# Nanobody variants against a GDSL esterase/lipase

The target was a GDSL esterase/lipase from Mesangiospermae.

Target sequence: MACTKPSKCDPDYSLQREQPRTRQIFLQEASSEVHRIFASDIIRRLYSLGARRIGVTSLPPMGCLPASVTLFGGGNAGCVERLNNDSLAFNRKLGAAADAVKRRRPDLKLVVFDIYQPLLDLVNNPTSAGFFESRRACCGTGTIETSVLCHQGAPGTCSNATGYVFWDGFHPTDAANRELADALLLQGLQLIA

Starting nanobody (VHH), numbered sequentially along the chain: DVQLVESGGGLVQPGGSLRLSCAASGRTFGILIYGWFRQAPGKEREFIGAILRRLPLSYYALSEKGRFTISRDNSKNTLYLQMNSLRPEDTAVYYCAAIDRYKDSGELFAYWGQGTLVTVSS

All structures and effects on binding were computed from predictions of the interface rather than measured.

## 1. p.Leu52Ala/p.Leu55Val

With p.Leu52Ala/p.Leu55Val in the binder's CDR2, the complex was predicted to be less stable. Leu52 had rested against target Asp182, Ala183 and Leu186, whereas Leu55 only grazed target Ser128, Ala129 and Glu179. The variant could not be placed reliably. Alanine may have been too small to replace Leu52, but the mutations were not separated. The starting design remained the parent sequence.

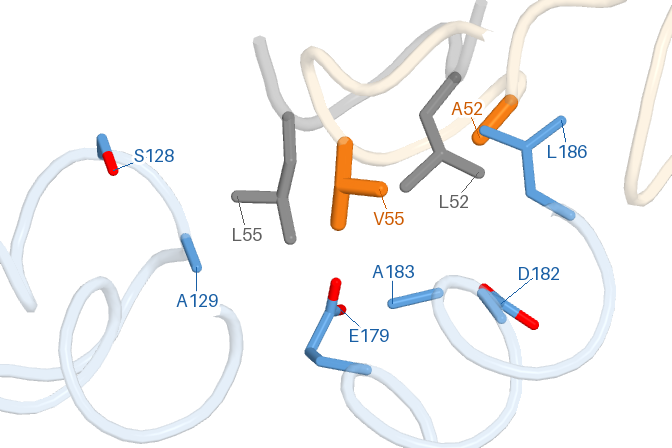
Binder mutations p.Leu52Ala/p.Leu55Val (old side chains gray, new ones orange) with target Asp182, Ala183 and Leu186 (blue). Each close-up shows one of several predicted models, with close polar atoms joined by dashes; the discussion ignores those that don't recur across predictions.

## 2. p.Leu57Phe

The CDR2 mutation p.Leu57Phe seemed not to matter for predicted binding. Binder Leu57 had contacted target Pro118, and the larger phenylalanine also reached target Gln117, Asp121 and Ala183. This broader contact brought no evident advantage, and the parent sequence was kept.

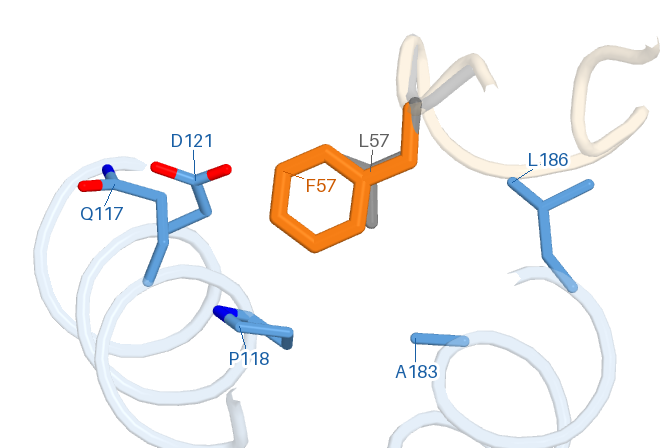
Binder mutation p.Leu57Phe beside target Gln117, Pro118, Asp121 and Ala183.

## 3. p.Arg54Tyr/p.Ile99Leu

When modeled, p.Arg54Tyr/p.Ile99Leu appeared to impair binding. Binder Arg54 had formed a salt bridge with target Glu179 and a hydrogen bond to the backbone of target Ala129, while Ile99 in CDR3 only brushed target Leu189. No dependable pose emerged, and the pair was dropped. Loss of the positive charge was a plausible cause, although position 99 may have contributed.

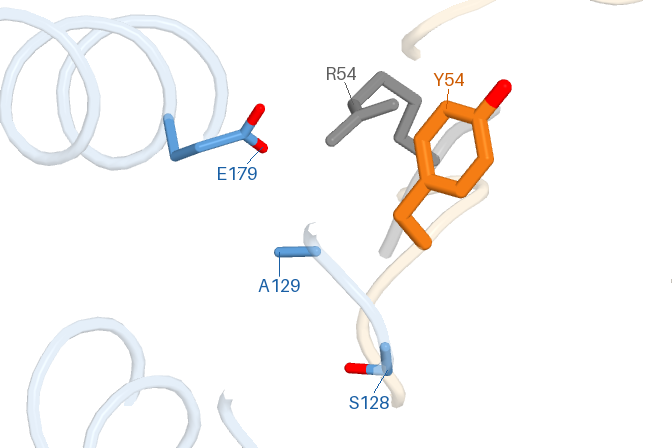
Binder mutation p.Arg54Tyr with target Ser128, Ala129 and Glu179.

## 4. p.Leu55Ile/p.Tyr59Trp

A binder carrying p.Leu55Ile/p.Tyr59Trp was expected to form a less stable complex. In CDR2, Tyr59 had lain against target Leu186 and Gln190, and Leu55 had been peripheral. The bulkier indole or the β-branched isoleucine may have fitted poorly, but the variant's position was too uncertain to tell. Neither mutation was retained.

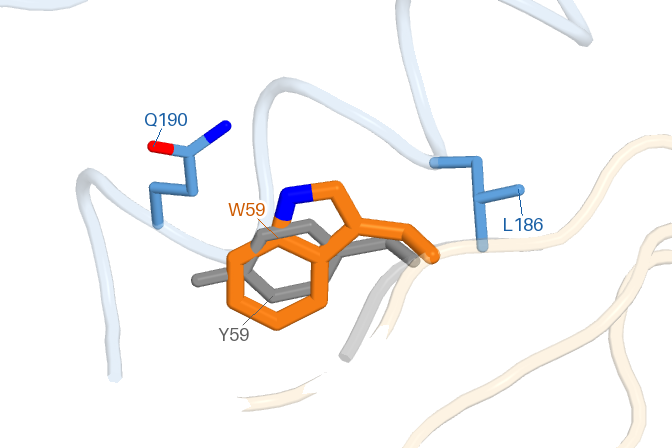
Binder mutation p.Tyr59Trp with target Leu186 and Gln190.

## 5. p.Ile33Leu/p.Leu55Tyr

The pair p.Ile33Leu/p.Leu55Tyr seemed to hurt predicted binding. Ile33 in CDR1 had sat on a hydrophobic patch formed by target Leu185, Leu186 and Leu189. Leucine preserved hydrophobicity but altered the shape, while tyrosine added bulk at binder position 55. Without a trustworthy pose, either explanation remained possible, and the parent sequence stood.

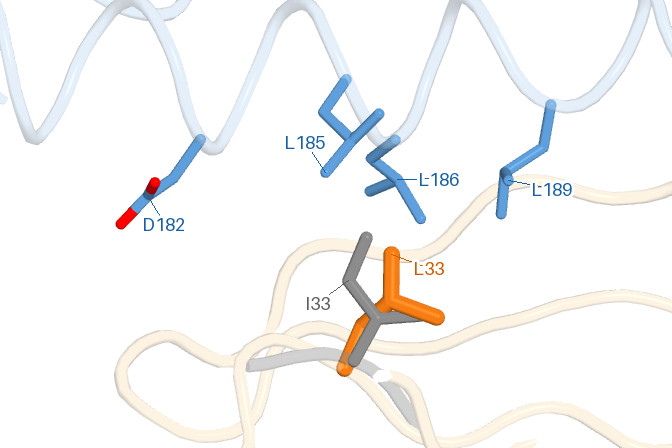
Binder mutation p.Ile33Leu, laid onto the parent's pose, with target Leu185, Leu186 and Leu189.

## 6. p.Arg53Val/p.Ser58Thr/p.Leu108Phe

Modeling of p.Arg53Val/p.Ser58Thr/p.Leu108Phe suggested weaker binding. In the binder, Arg53 had made no consistent contact, Ser58 had skimmed target Leu186, and Leu108 had lightly touched target Leu189 and Ile192. These marginal contacts did not explain the result, and the variant, which had no reliable placement, was set aside.

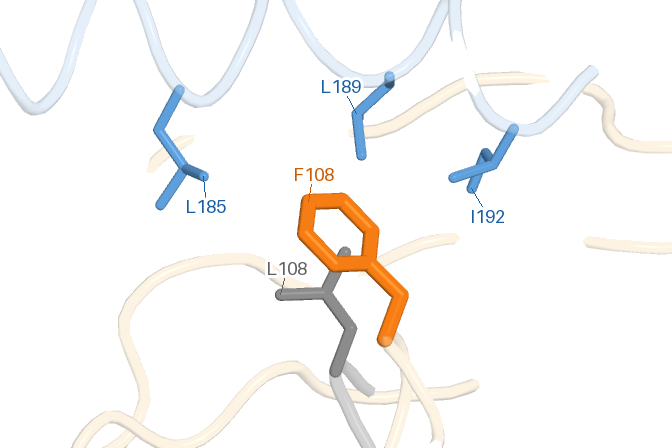
Binder mutation p.Leu108Phe with target Leu185, Leu189 and Ile192.

## 7. p.Leu32Arg/p.Ile33Val/p.Tyr59Thr

Once the binder acquired p.Leu32Arg/p.Ile33Val/p.Tyr59Thr, the complex was predicted to be far more stable. In CDR1, Leu32 had offered only a nonpolar surface to target Asp182; arginine kept that contact and added a salt bridge. Binder Val33 retained packing with target Leu185 but not Leu186 or Leu189. Binder Thr59 stayed against target Leu186 and hydrogen-bonded to Gln190, and the unchanged binder Ile99 settled onto target Leu185.

Charge pairing with the aspartate was a likely contributor, although this variant did not isolate it. All three mutations entered the parent sequence.

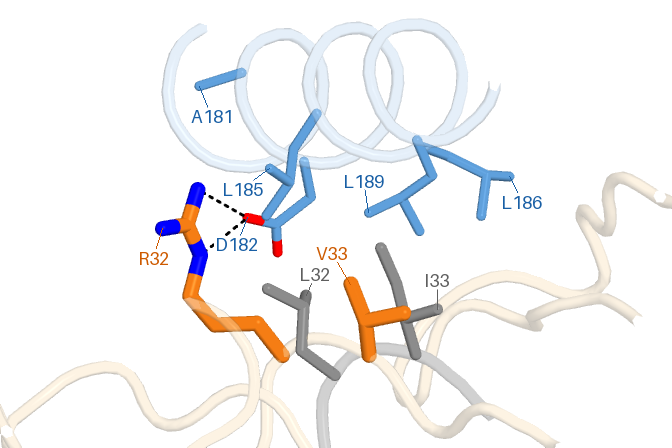
Binder mutations p.Leu32Arg/p.Ile33Val with target Asp182, Leu185, Leu186 and Leu189.

## 8. p.Leu52Asn/p.Thr59Trp

The combination p.Leu52Asn/p.Thr59Trp seemed detrimental to predicted binding. Binder Asn52 only grazed target Asp182, Ala183 and Leu186, where leucine had packed. Binder Trp59 contacted target Leu186 and Gln190 but lacked threonine's hydrogen bond. New contacts from binder Arg32, Leu57 and Arg101 to target Leu185, Ala183 and Arg178, respectively, apparently did not compensate. The parent sequence was unchanged.

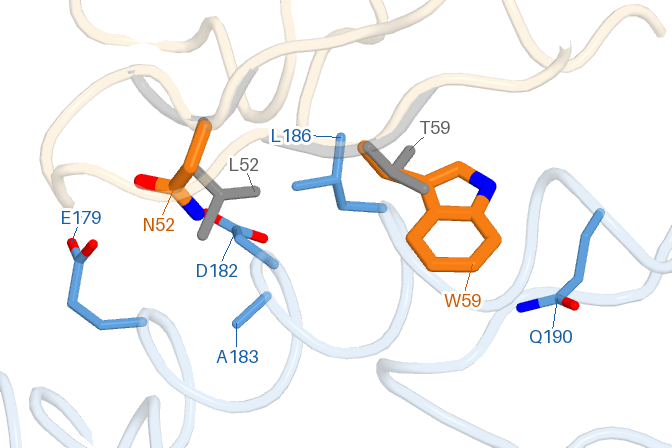
Binder mutations p.Leu52Asn/p.Thr59Trp, with the parent laid onto the new pose, near target Asp182, Ala183, Leu186 and Gln190.

## 9. p.Leu52Phe/p.Arg54Asn/p.Ile99Leu

As modeled, p.Leu52Phe/p.Arg54Asn/p.Ile99Leu appeared to impair binding severely. Each replaced binder residue had been engaged: Leu52 with target Asp182, Ala183 and Leu186, Arg54 with target Ala129 and Glu179, and Ile99 with target Leu185. Crowding by phenylalanine and loss of the Glu179 salt bridge were possible causes, but no credible pose was available to examine. The variant was discarded.

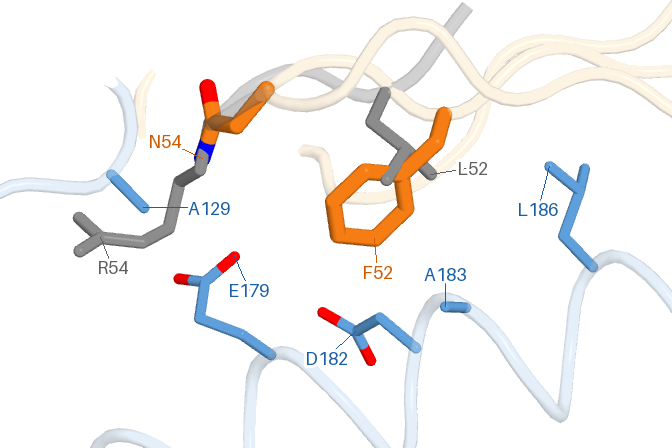
Binder mutations p.Leu52Phe/p.Arg54Asn with target Ala129, Glu179, Asp182, Ala183 and Leu186.

## 10. p.Arg101Phe/p.Leu108Thr

With p.Arg101Phe/p.Leu108Thr in CDR3, the computed complex was less stable. Binder Arg101 had lain loosely beside target Arg178 and Asp182, and phenylalanine leaned on Arg178. Binder position 108 stayed marginal, shifting from target Leu185 and Leu189 to Leu189 and Ile192. Losing a positive charge near Asp182 may have mattered, but the contacts offered no clear explanation. Neither mutation was kept.

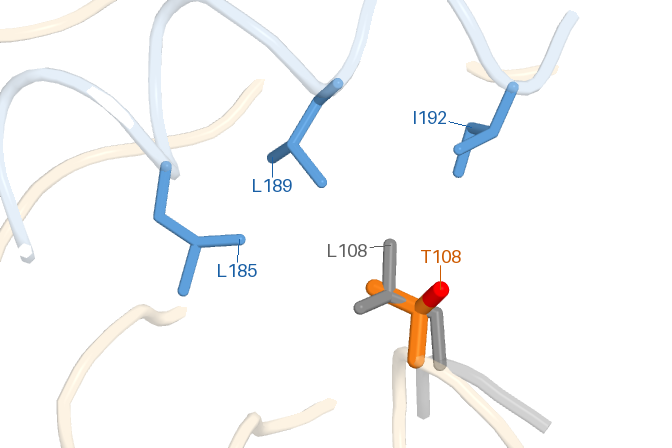
Binder mutation p.Leu108Thr with target Leu185, Leu189 and Ile192.

## 11. p.Leu57Met/p.Thr59Tyr

The pair p.Leu57Met/p.Thr59Tyr seemed to help predicted binding. Binder Leu57 had made only glancing contacts in this parent, whereas the longer, flexible methionine fitted against target Pro118, Ala183, Leu186 and Gln187. The restored Tyr59 exchanged threonine's hydrogen bond for packing across target Leu186, Leu189 and Gln190. Binder Pro56 also met target Asp121, while binder Val33 loosened from target Leu185.

Fuller coverage of the surface around Leu186 may have explained the gain. Both mutations were carried into the parent sequence.

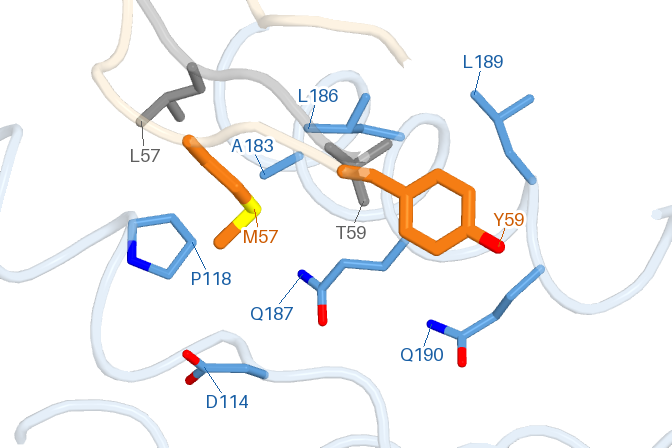
Binder mutations p.Leu57Met/p.Thr59Tyr with target Pro118, Ala183, Leu186, Gln187, Leu189 and Gln190.

## 12. p.Leu55Glu

Modeled alone, p.Leu55Glu appeared to weaken binding greatly. In this parent, binder Leu55 rested against target Leu122 and Glu179. The variant could not be positioned with confidence, but glutamate would presumably have put a negative charge beside both a hydrophobic side chain and another carboxylate. Leucine was retained.

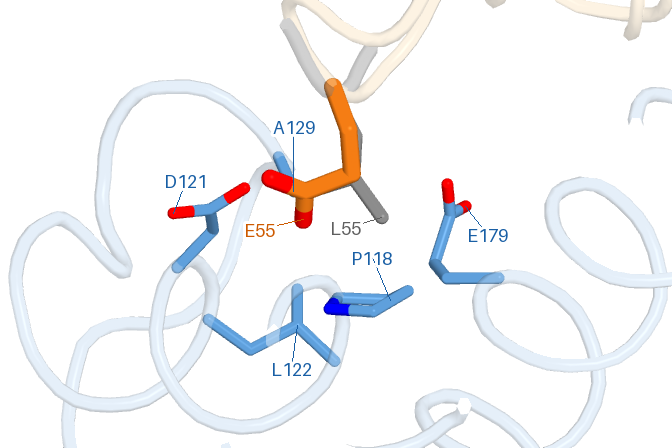
Binder mutation p.Leu55Glu, laid onto the parent's pose, with target Asp121, Leu122 and Glu179.

## 13. p.Arg101Gly

A binder bearing p.Arg101Gly was expected to form a far less stable complex. Binder Arg101 had by now formed a salt bridge with target Asp182, despite the nearby positive charge of target Arg178. Glycine made no persistent contact, and binder Met57 lost its packing with target Leu186 and Gln187. The salt bridge probably outweighed the repulsion, though glycine may also have loosened CDR3. Arginine was kept.

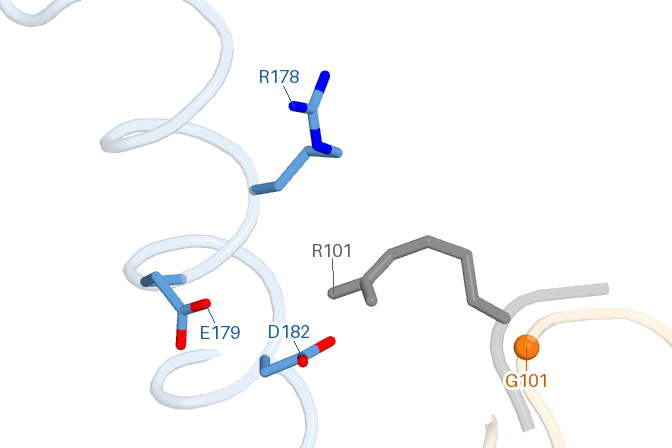
Binder mutation p.Arg101Gly with target Arg178, Glu179 and Asp182.

## 14. p.Val33Ile

The reversion p.Val33Ile seemed to benefit predicted binding. Binder Val33 had scarcely reached target Leu185 and Leu186, whereas isoleucine packed against both. The additional carbon probably filled a small gap over this hydrophobic patch. The variant became the parent sequence.

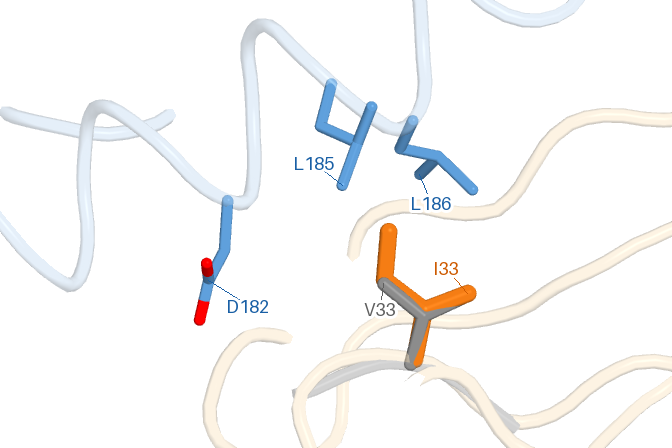
Binder mutation p.Val33Ile with target Asp182, Leu185 and Leu186.

## 15. p.Arg54Leu/p.Leu55Gln

In the model, p.Arg54Leu/p.Leu55Gln appeared to impair binding. Binder Leu54 stayed against target Ala129 but lost arginine's packing and salt bridge with target Glu179. Binder Gln55 still contacted target Leu122, though with a polar side chain. Either change could have reduced complementarity, and the pair was not adopted.

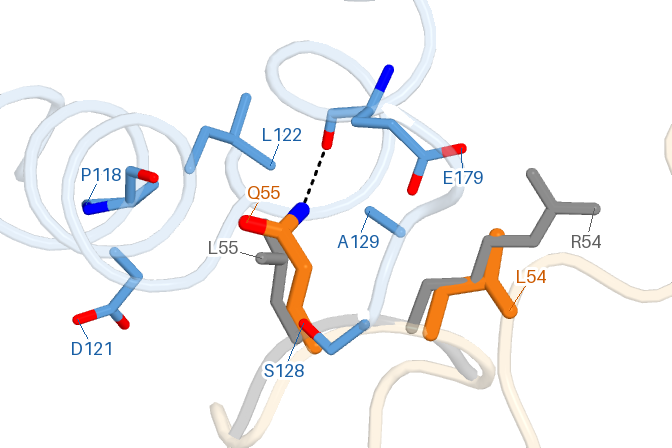
Binder mutations p.Arg54Leu/p.Leu55Gln with target Leu122, Ala129 and Glu179.

## 16. p.Arg32His/p.Arg101Trp

With p.Arg32His/p.Arg101Trp, the complex was predicted to be less stable. Both binder arginines had formed salt bridges with target Asp182. Histidine and tryptophan each contacted and hydrogen-bonded to that aspartate, and tryptophan also reached target Ala181. Largely neutral donors apparently did not substitute for positive charge, and the parent sequence was retained.

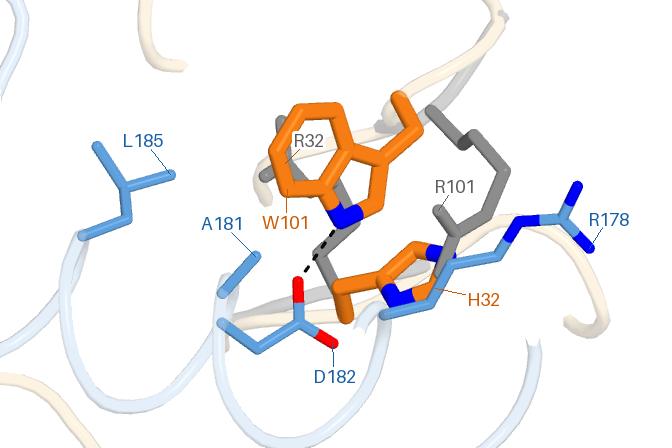
Binder mutations p.Arg32His/p.Arg101Trp with target Arg178, Ala181 and Asp182.

## Final design and predicted preferences

Variant 14 was the best design overall, with a confidently modeled interface and far better predicted binding than the start. Because positions 33 and 59 had reverted, its net change was p.Leu32Arg/p.Leu57Met.

Final sequence: DVQLVESGGGLVQPGGSLRLSCAASGRTFGIRIYGWFRQAPGKEREFIGAILRRLPMSYYALSEKGRFTISRDNSKNTLYLQMNSLRPEDTAVYYCAAIDRYKDSGELFAYWGQGTLVTVSS

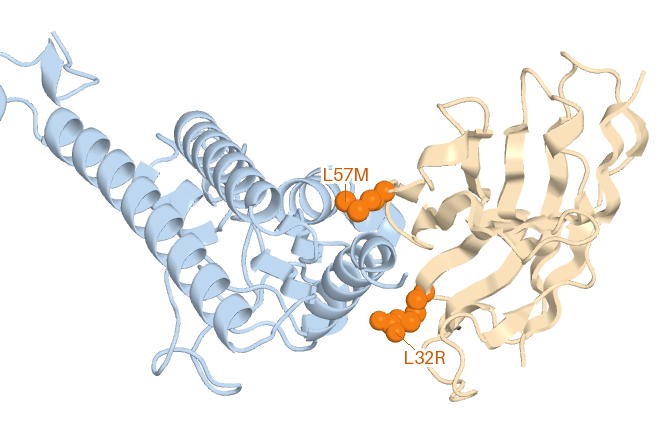
The whole final complex, with the target pale blue, the binder pale orange and side chains differing from the start as orange spheres.

The predictions favored positive charge opposite the target's acidic helical residues: binder Arg32 and Arg101 at Asp182, and binder Arg54 at Glu179. Every variant that removed one of these arginines fared worse, although only position 101 was tested alone.

On the neighboring nonpolar surface, they favored hydrophobic side chains of suitable reach. Binder Ile33 covered target Leu185 and Leu186 better than valine, binder Leu52 lay on target Ala183 and Leu186, and binder Leu55 met target Leu122. Binder Met57 and Tyr59, favored as a pair, extended coverage to target Pro118, Gln187, Leu189 and Gln190. Framework Phe47 against target Leu189, and CDR3 Ile99 and Leu108 against target Leu185, completed the patch.

The clearest binder residues to avoid were glutamate at 55 and glycine at 101. Small, polar or aromatic replacements at 52 and tryptophan at 59 were also disfavored, but only in combination with other mutations. Phenylalanine at 57 showed that touching more of the target did not by itself improve predicted binding.